# Fitting a nanobody to a helix on IscA

A tyrosine sits at the end of a short helix on the iron-binding protein IscA. It is the only aromatic residue in a patch that also offers a proline, a lysine, small hydrophobic side chains and an acidic loop. This run mutated a nanobody against IscA, comparing each mutant with the best so far, the working design.

The target: MAISMTEAAAQHVRRSLDGRGKGDGIRLGVRTTGCSGLAYVLEFVDEISEDDQVFESHGEKVIIDPKSLAYLDGTELDFVKEGLNEGFKFNNPNVRGECGCGESFNV

The starting nanobody: EVQLVESGGGLVQAGGSLRLFCAASGFAVSDVIMAWLRQAPGKRREWVALIKPDGKANYADSVKDRFTISRDNAKNTVSLQMNSLKPEDTAIYFCARIKLEEPPLWGQGTQVTVSS

In silico complex, binder last:
């Protein structure tokens, strides 16, 4: 069981942390939505708490709180660029469906 | 009142076995994700095993094939069977209820000490 990042995602995280001048890594989480599904949450982390689970890929840390871990097990965080758009992509093997709005998923 | 009570910890020789129990009250263990985490001195609390409402279990790589999480819905308990124990398994073991919209509910913990 692991959470990971591609090299592209790790490089983007490193660049972002360098631009901030601080931070220990990126937090990946989930929250419920009004669509009765789940949504990903990403944020840069300045402090890792006692209860956080830490996974390292390509020299960068992904921080997961315990409540999100069950929904994210095996997820690979990628960073992709398609034409003028760029952003993080979540390759999550637990996903069973996605909301038609494209902002939520089910497990 | 919602609470979790861990039991079953103790001192055991390396290579031995121990079974931990978590008694839940105020909610059904079958309706939520239940987990075991552990904290060794000077380290962060790390997850060990979890069991989902559908009965599927996941394990940390460090304990896979040695530990088994199980659930007894009639007794409203979760247990952790620990085999082939190693000194590095020494820690306080915590039972937790995991719900996405709430902070985790923790028990008080039970000490497991594995002597070499």
């Amino acid at each position: 069981m692991a959470i990971s990042m591609t090299e592209a995602a790790a490089q983007h995280v490193r660049r972002s942390l360098d631009g901030r001048g601080k931070g220990d890594g990126i937090r990946l989480g989930v929250r419920t939505t009004g669509c009765s599904g789940l949504a990903y949450v990403l944020e840069f982390v300045d402090e890792i708490s006692e209860d956080d689970q830490v996974f390292e890929s390509h020299g960068e840390k992904v921080i997961i709180d315990p409540k999100s871990l069950a929904y994210l097990d095996g997820t690979e965080l990628d960073f992709v660029k398609e034409g003028l758009n760029e952003g993080f992509k979540f390759n999550n093997p637990n996903v069973r469906g996605e909301c038609g709005c494209g902002e939520s998923f089910n497990v | 009142e919602v609470q979790l009570v861990e039991s079953g910890g103790g001192l055991v020789q390396a290579g031995g076995s121990l079974r931990l129990f978590c008694a839940a009250s105020g909610f059904a263990v079958s309706d939520v994700i239940m987990a075991w985490l552990r904290q060794a001195p000077g380290k962060r609390r790390e997850w060990v095993a979890l069991i989902k409402p559908d009965g599927k279990a996941n394990y940390a790589d460090s304990v896979k094939d040695r530990f088994t999480i199980s659930r007894d819905n009639a007794k409203n308990t979760v247990s952790l069977q620990m085999n082939s124990l190693k000194p590095e398994d020494t820690a306080i073991y915590f039972c937790a209820r995991i719900k996405l919209e709430e902070p985790p509910l923790w028990g008080q913990g039970t000490q497991v000490t594995v002597s070499s």

The structures and the changes in binding were all computed, with nothing measured in a lab. Residues are numbered straight along each chain, without an antibody numbering scheme, which makes the tyrosine IscA's Y71. The starting nanobody could not be placed on the target with confidence.

## L to F at position 100

Changing L to F at position 100, in the nanobody's CDR3 loop, was expected to hurt. Phenylalanine keeps the position hydrophobic but replaces a branched side chain with a flat ring. Neither version had a reliable pose, so contacts could not explain the loss.

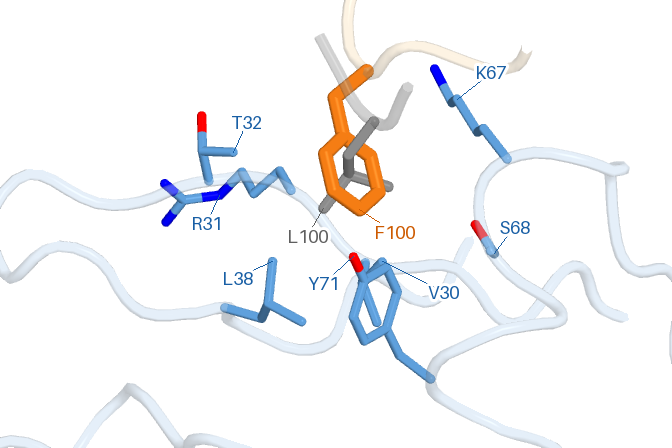
L to F at position 100 near IscA's V30, K67 and Y71, with the old side chain gray, the new one orange and target residues blue. Only one of the repeated predictions is pictured each time, with dashes for its possible hydrogen bonds; a bond that most other predictions lack is treated as absent in the text.

## I to Q at position 98

Also in CDR3, I to Q at position 98 gave a poorer predicted binder. A hydrophobic side chain became a polar amide, which is costlier to bury, but without a dependable pose that explanation remained a guess.

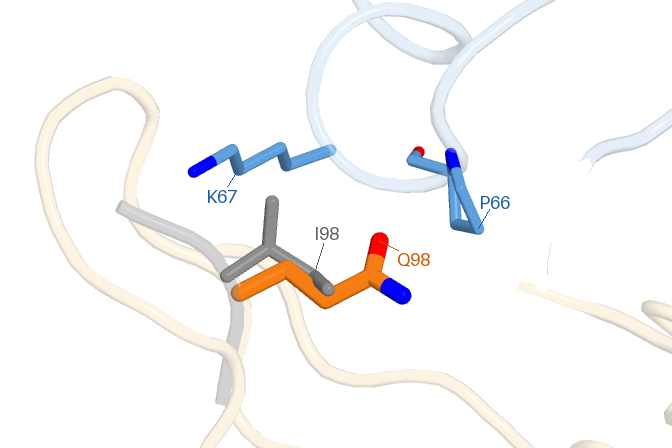
I to Q at position 98, with IscA's P66 and K67.

## L to W at position 100

The mutation of L to W at position 100 was a predicted loss. Tryptophan offers more surface than leucine and demands more room. The complex stayed too uncertain to show whether room was the problem.

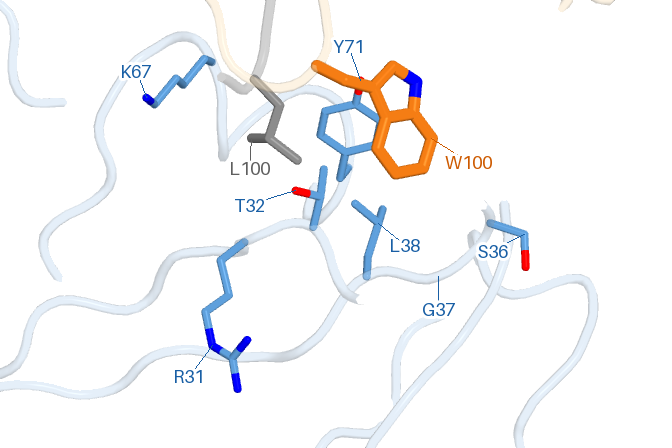
L to W at position 100, with IscA's T32, L38, K67 and Y71.

## Y to I at position 59

In CDR2, Y to I at position 59 left predicted binding about the same. Giving up the ring and its hydroxyl did not settle the pose, and the mutation was not kept.

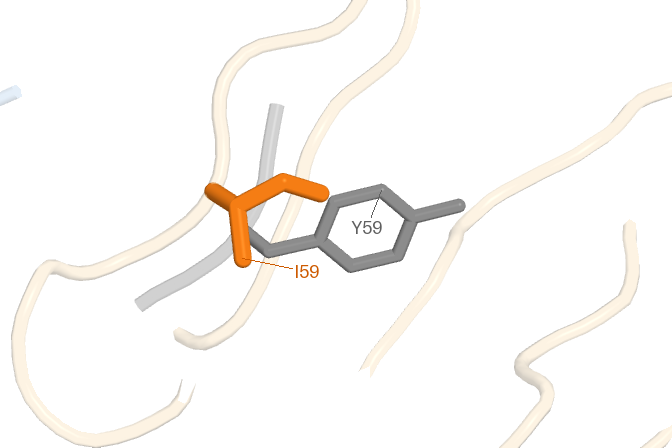
Y to I at position 59, with no target residue near enough to draw.

## L to E at position 100

Replacing L with E at position 100 was expected to hurt. Glutamate puts a negative charge where there had been only hydrocarbon, though no trustworthy contacts were available to show what that charge faced.

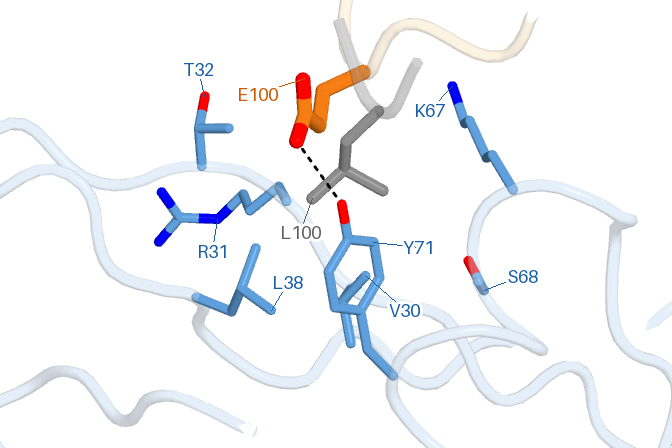
L to E at position 100, with IscA's V30, R31, K67 and Y71.

## L to Y at position 100

With L to Y at position 100, the nanobody was a poorer predicted binder, and its placement remained unresolved. Every aromatic tried here had now fallen short, as had glutamate, suggesting that leucine's aliphatic shape suited the loop better.

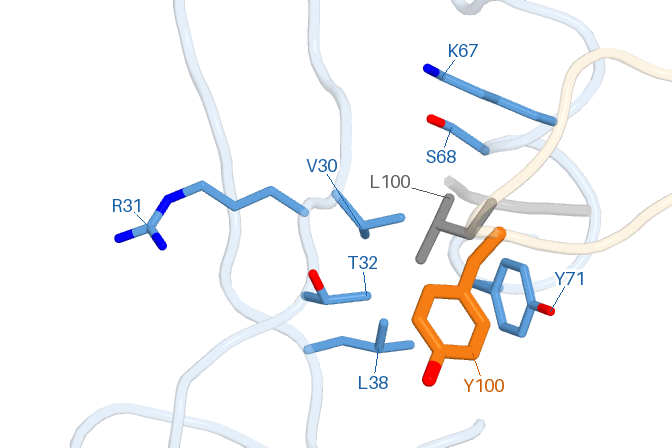
L to Y at position 100, with IscA's V30, L38, K67 and Y71.

## K to D at position 99

The CDR3 mutation K to D at position 99 made little predicted difference and was set aside. Even reversing the charge left the nanobody without a convincing pose.

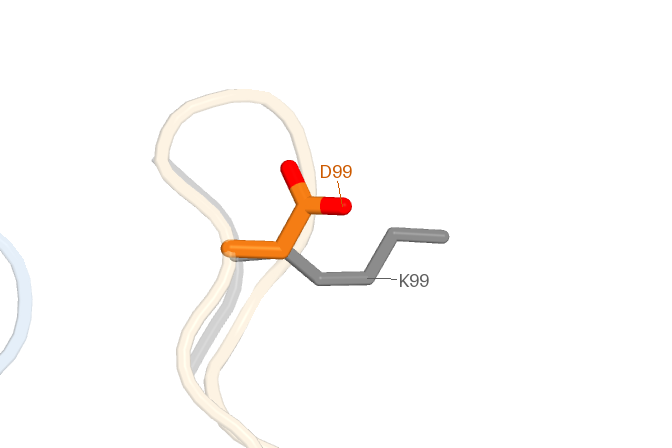
K to D at position 99, with no target residue within drawing range.

## E to Q at position 102

Changing E to Q at position 102 was roughly neutral for predicted binding. It removed a CDR3 charge while preserving the side chain's size. The pose was still uncertain, and the starting sequence remained the working design.

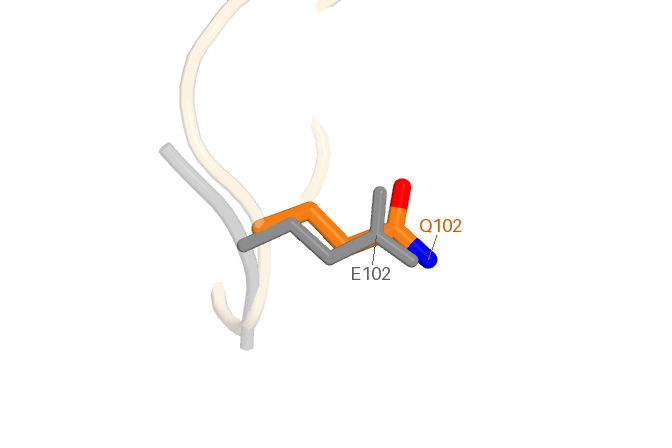
E to Q at position 102, with no target residue close enough to show.

## K to R at position 99 and L to W at position 100

Pairing K to R at position 99 with L to W at position 100 produced a predicted loss, with no reliable pose to interpret. The tryptophan had already been unfavorable alone, and exchanging its neighbor for another positive residue did not rescue it.

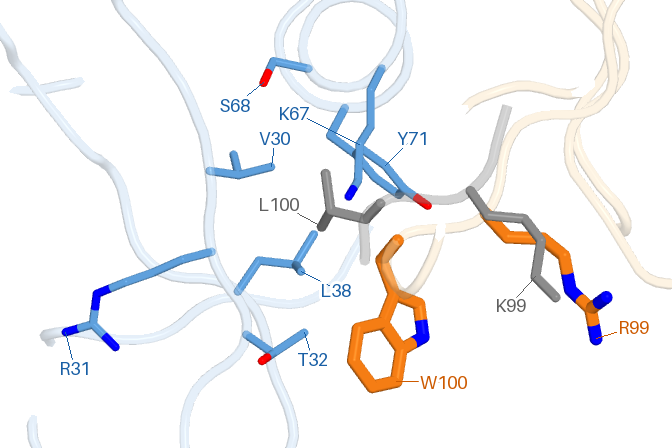
K to R at position 99 and L to W at position 100, with IscA's V30, K67 and Y71.

## Y to E at position 59 and L to T at position 100

Together, Y to E at position 59 and L to T at position 100 were expected to hurt. Both made the nanobody more polar. Neither was tried alone and the complex was unresolved, so the loss could not be assigned to either.

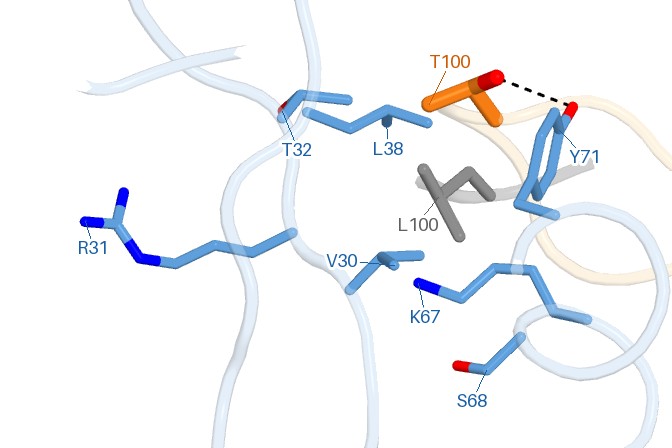
L to T at position 100, with IscA's V30, T32, K67 and Y71.

## N to S at position 58

In CDR2, N to S at position 58 was a predicted gain. The nanobody now had a credible pose, in which its S58 formed a hydrogen bond with IscA's D73, just beyond the helix. A short hydroxyl side chain is a natural partner for a carboxylate and may have fitted more easily than asparagine's amide, though there was no dependable earlier pose for comparison. This mutant became the working design.

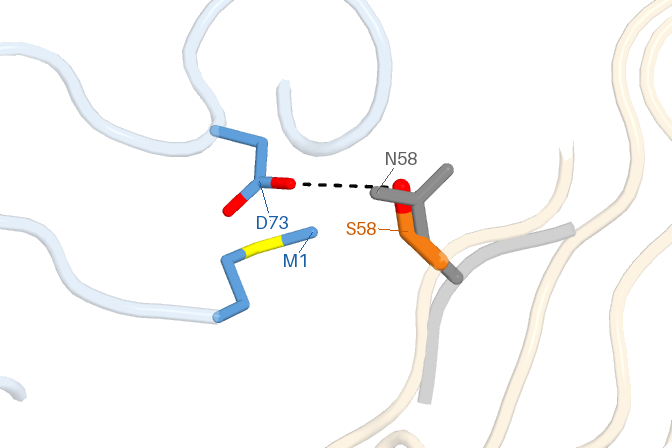
N to S at position 58, with IscA's M1 and D73.

## L to F at position 50 and K to R at position 56

Two CDR2 mutations, L to F at position 50 and K to R at position 56, together made a better predicted binder. The nanobody's L50 had rested against IscA's A70, whereas F50 covered both L69 and A70. At position 56, arginine stayed near the target's R96 as lysine had, so positive charge still faced positive charge.

Elsewhere, the nanobody's L37 gained contact with IscA's P66, and its W47 with the target's A2. Its L100 left IscA's R31 and made a backbone hydrogen bond to the target's K67. Broader hydrophobic coverage of the helix is a plausible reason for the gain, but neither mutation was isolated. Both were carried forward.

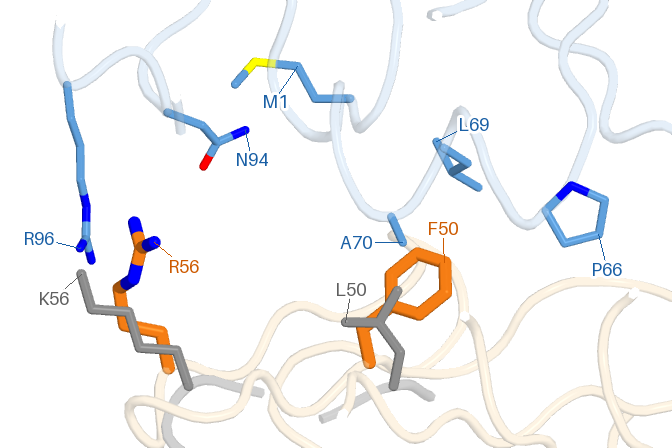
L to F at position 50 and K to R at position 56, with IscA's L69, A70, N94 and R96.

## S to K at position 58 and L to I at position 100

Combining S to K at position 58 with L to I at position 100 caused a large predicted loss. The lysine gave up serine's hydrogen bond to IscA's D73 for one to N94. The isoleucine kept leucine's contacts with the target's V30 and Y71 and its backbone bond to K67, while adding packing against R31, T32 and K67.

The framework contacts shifted too. Among the changes, the nanobody's R44 lost its hydrogen bond to the backbone of IscA's D52, and its W106 met the target's P66. The added contacts evidently did not compensate, though either mutation could have been responsible.

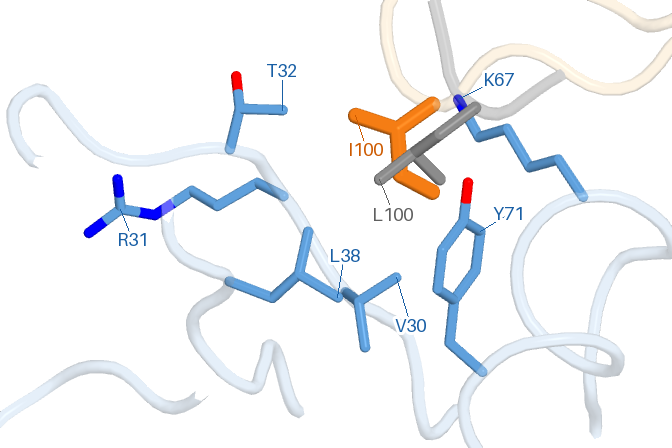
L to I at position 100, with IscA's V30, R31, T32, K67 and Y71.

## S to R at position 58 and P to E at position 104

The mutant with S to R at position 58 and P to E at position 104 was a far poorer predicted binder. Arginine replaced serine's hydrogen bond with a salt bridge to IscA's D73. In CDR3, proline had touched only the target's K67. Glutamate also reached P66 and bonded to the K67 backbone, but brought its charge close to the target's D65.

The nanobody also lost the backbone bond from its L100 to IscA's K67, and contacts from its W47 and D61 to the target's N-terminus. Repulsion and these losses may have outweighed the salt bridge.

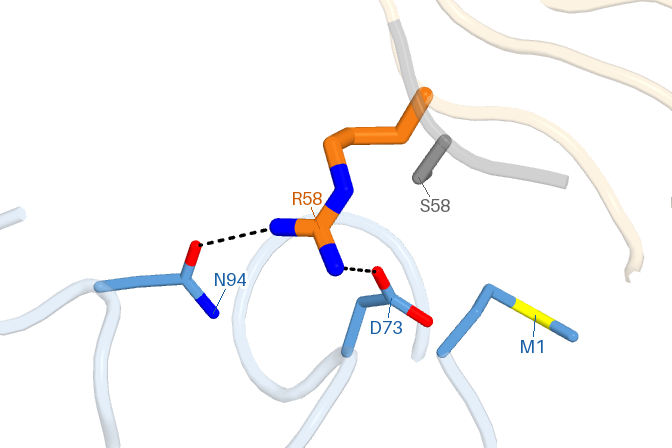
S to R at position 58, with IscA's M1, D73 and N94.

## P to I at position 104

The mutation of P to I at position 104 was expected to help. Where proline had met only IscA's K67, isoleucine lay against both P66 and K67. A proline ring and a lysine's hydrocarbon stem make a good surface for an uncharged, branched side chain, which probably explains the gain. It came despite the loss of a hydrogen bond between the nanobody's K52 and the target's N94, and I104 joined the working design.

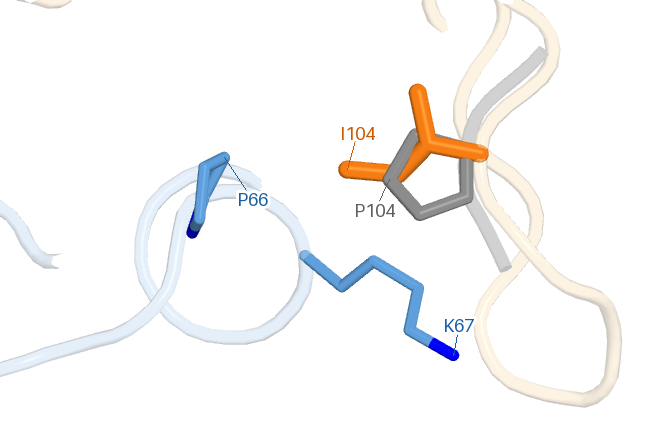
P to I at position 104, with IscA's P66 and K67.

## F to K at position 50

Changing F to K at position 50 brought a large predicted loss. The phenylalanine had covered IscA's L69 and A70, and with lysine the nanobody could no longer be placed reliably. Leucine and phenylalanine had both supported a pose, so this part of the helix likely needs a hydrophobic partner.

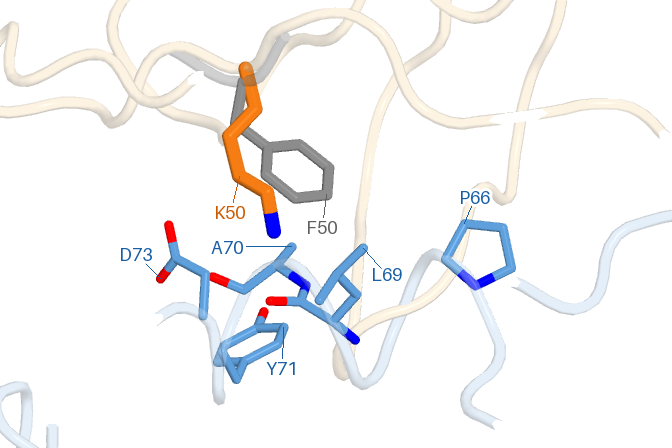
F to K at position 50, laid onto the earlier design's pose, with IscA's L69, A70 and D73.

## K to T at position 99 and I to V at position 104

Made together, K to T at position 99 and I to V at position 104 were expected to hurt badly. The lysine had only grazed IscA's K67, while the threonine made a backbone hydrogen bond to it. Valine, one carbon smaller than isoleucine, lost the target's P66 and just brushed K67.

The nanobody's L100 traded IscA's V30 for L38, its E101 left the target's T32, and its K52 regained the bond to N94. Thinner packing at the start of the helix may have mattered, but the two mutations were not separated.

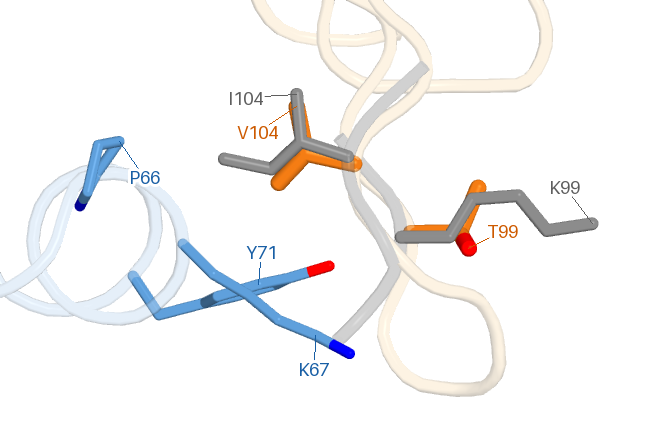
K to T at position 99 and I to V at position 104, with IscA's P66, K67 and Y71.

## S to D at position 58 and E to D at position 102

Introducing S to D at position 58 and E to D at position 102 gave a much poorer predicted binder. The nanobody's D58 touched IscA's M1 and D73, replacing serine's hydrogen bond with two negative charges side by side. Position 102 kept its backbone bond to the target's K67. The nanobody's Y59 gained a backbone bond with IscA's M1, while its W47 lost the target's A2. Repulsion at position 58 is the likelier cause, although it was not tested alone.

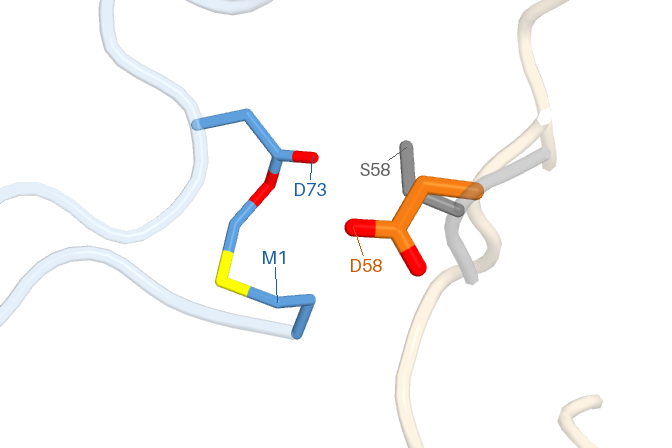
S to D at position 58, with IscA's M1 and D73.

## I to W at position 33

In CDR1, I to W at position 33 was a large predicted loss. Both side chains sat against IscA's A70 and Y71. The mutant even gained contacts, from its K52 to the target's N94 and from its L100 to the target's K67. The contacts do not explain this result, though the bulky ring may have been an awkward fit.

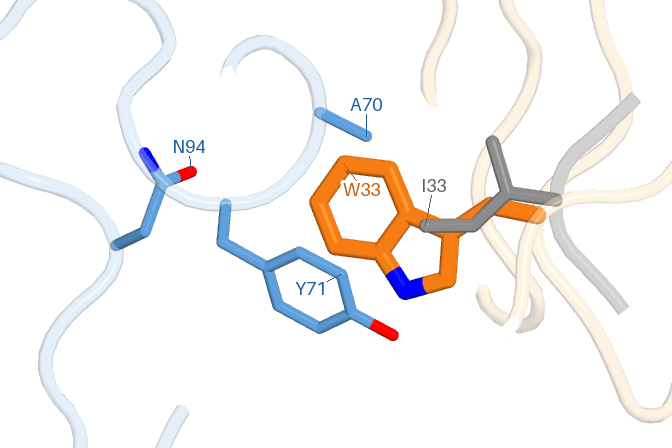
I to W at position 33, with IscA's A70, Y71 and N94.

## The final design

The best design carried L to F at position 50, K to R at position 56, N to S at position 58 and P to I at position 104. It was a far better predicted binder than the start, with moderate confidence in the modelled interface.

Its sequence: EVQLVESGGGLVQAGGSLRLFCAASGFAVSDVIMAWLRQAPGKRREWVAFIKPDGRASYADSVKDRFTISRDNAKNTVSLQMNSLKPEDTAIYFCARIKLEEPILWGQGTQVTVSS

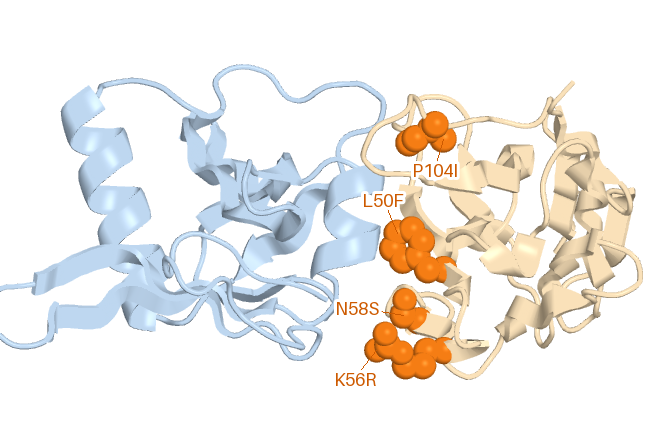
The whole final complex, with IscA pale blue, the nanobody pale orange and the side chains that differ from the start as orange spheres.

## What IscA wants from a binder

The predictions favor hydrophobic coverage of IscA's helix from P66 to Y71. The nanobody's F50 covered the target's L69 and A70, its I33 met A70 and Y71, its I98 met K67 and A70, and its I104 met P66 and K67. Its L100 spanned the target's V30 and Y71. IscA's K67 also formed hydrogen bonds with the nanobody backbone at positions 100 and 102.

Polar contacts bordered this core. The nanobody's S58 bonded to IscA's D73, and its R56 to the target's N94. Framework residues Q39, R44 and R45 engaged the target's acidic loop from E50 to D52, including a salt bridge from R45 to D51. The nanobody's W47 and L37 added packing against the target's L69 and P66, respectively. None of these framework positions was varied.

The predictions therefore favor aliphatic side chains at nanobody positions 33, 98, 100 and 104, a hydrophobic residue such as phenylalanine at 50, and a small hydroxyl at 58. They argue against tryptophan at 33, lysine at 50, glutamine at 98, and aromatics or glutamate at 100. Charged residues at 58, and valine or glutamate at 104, also look best avoided, although each appeared only alongside another mutation.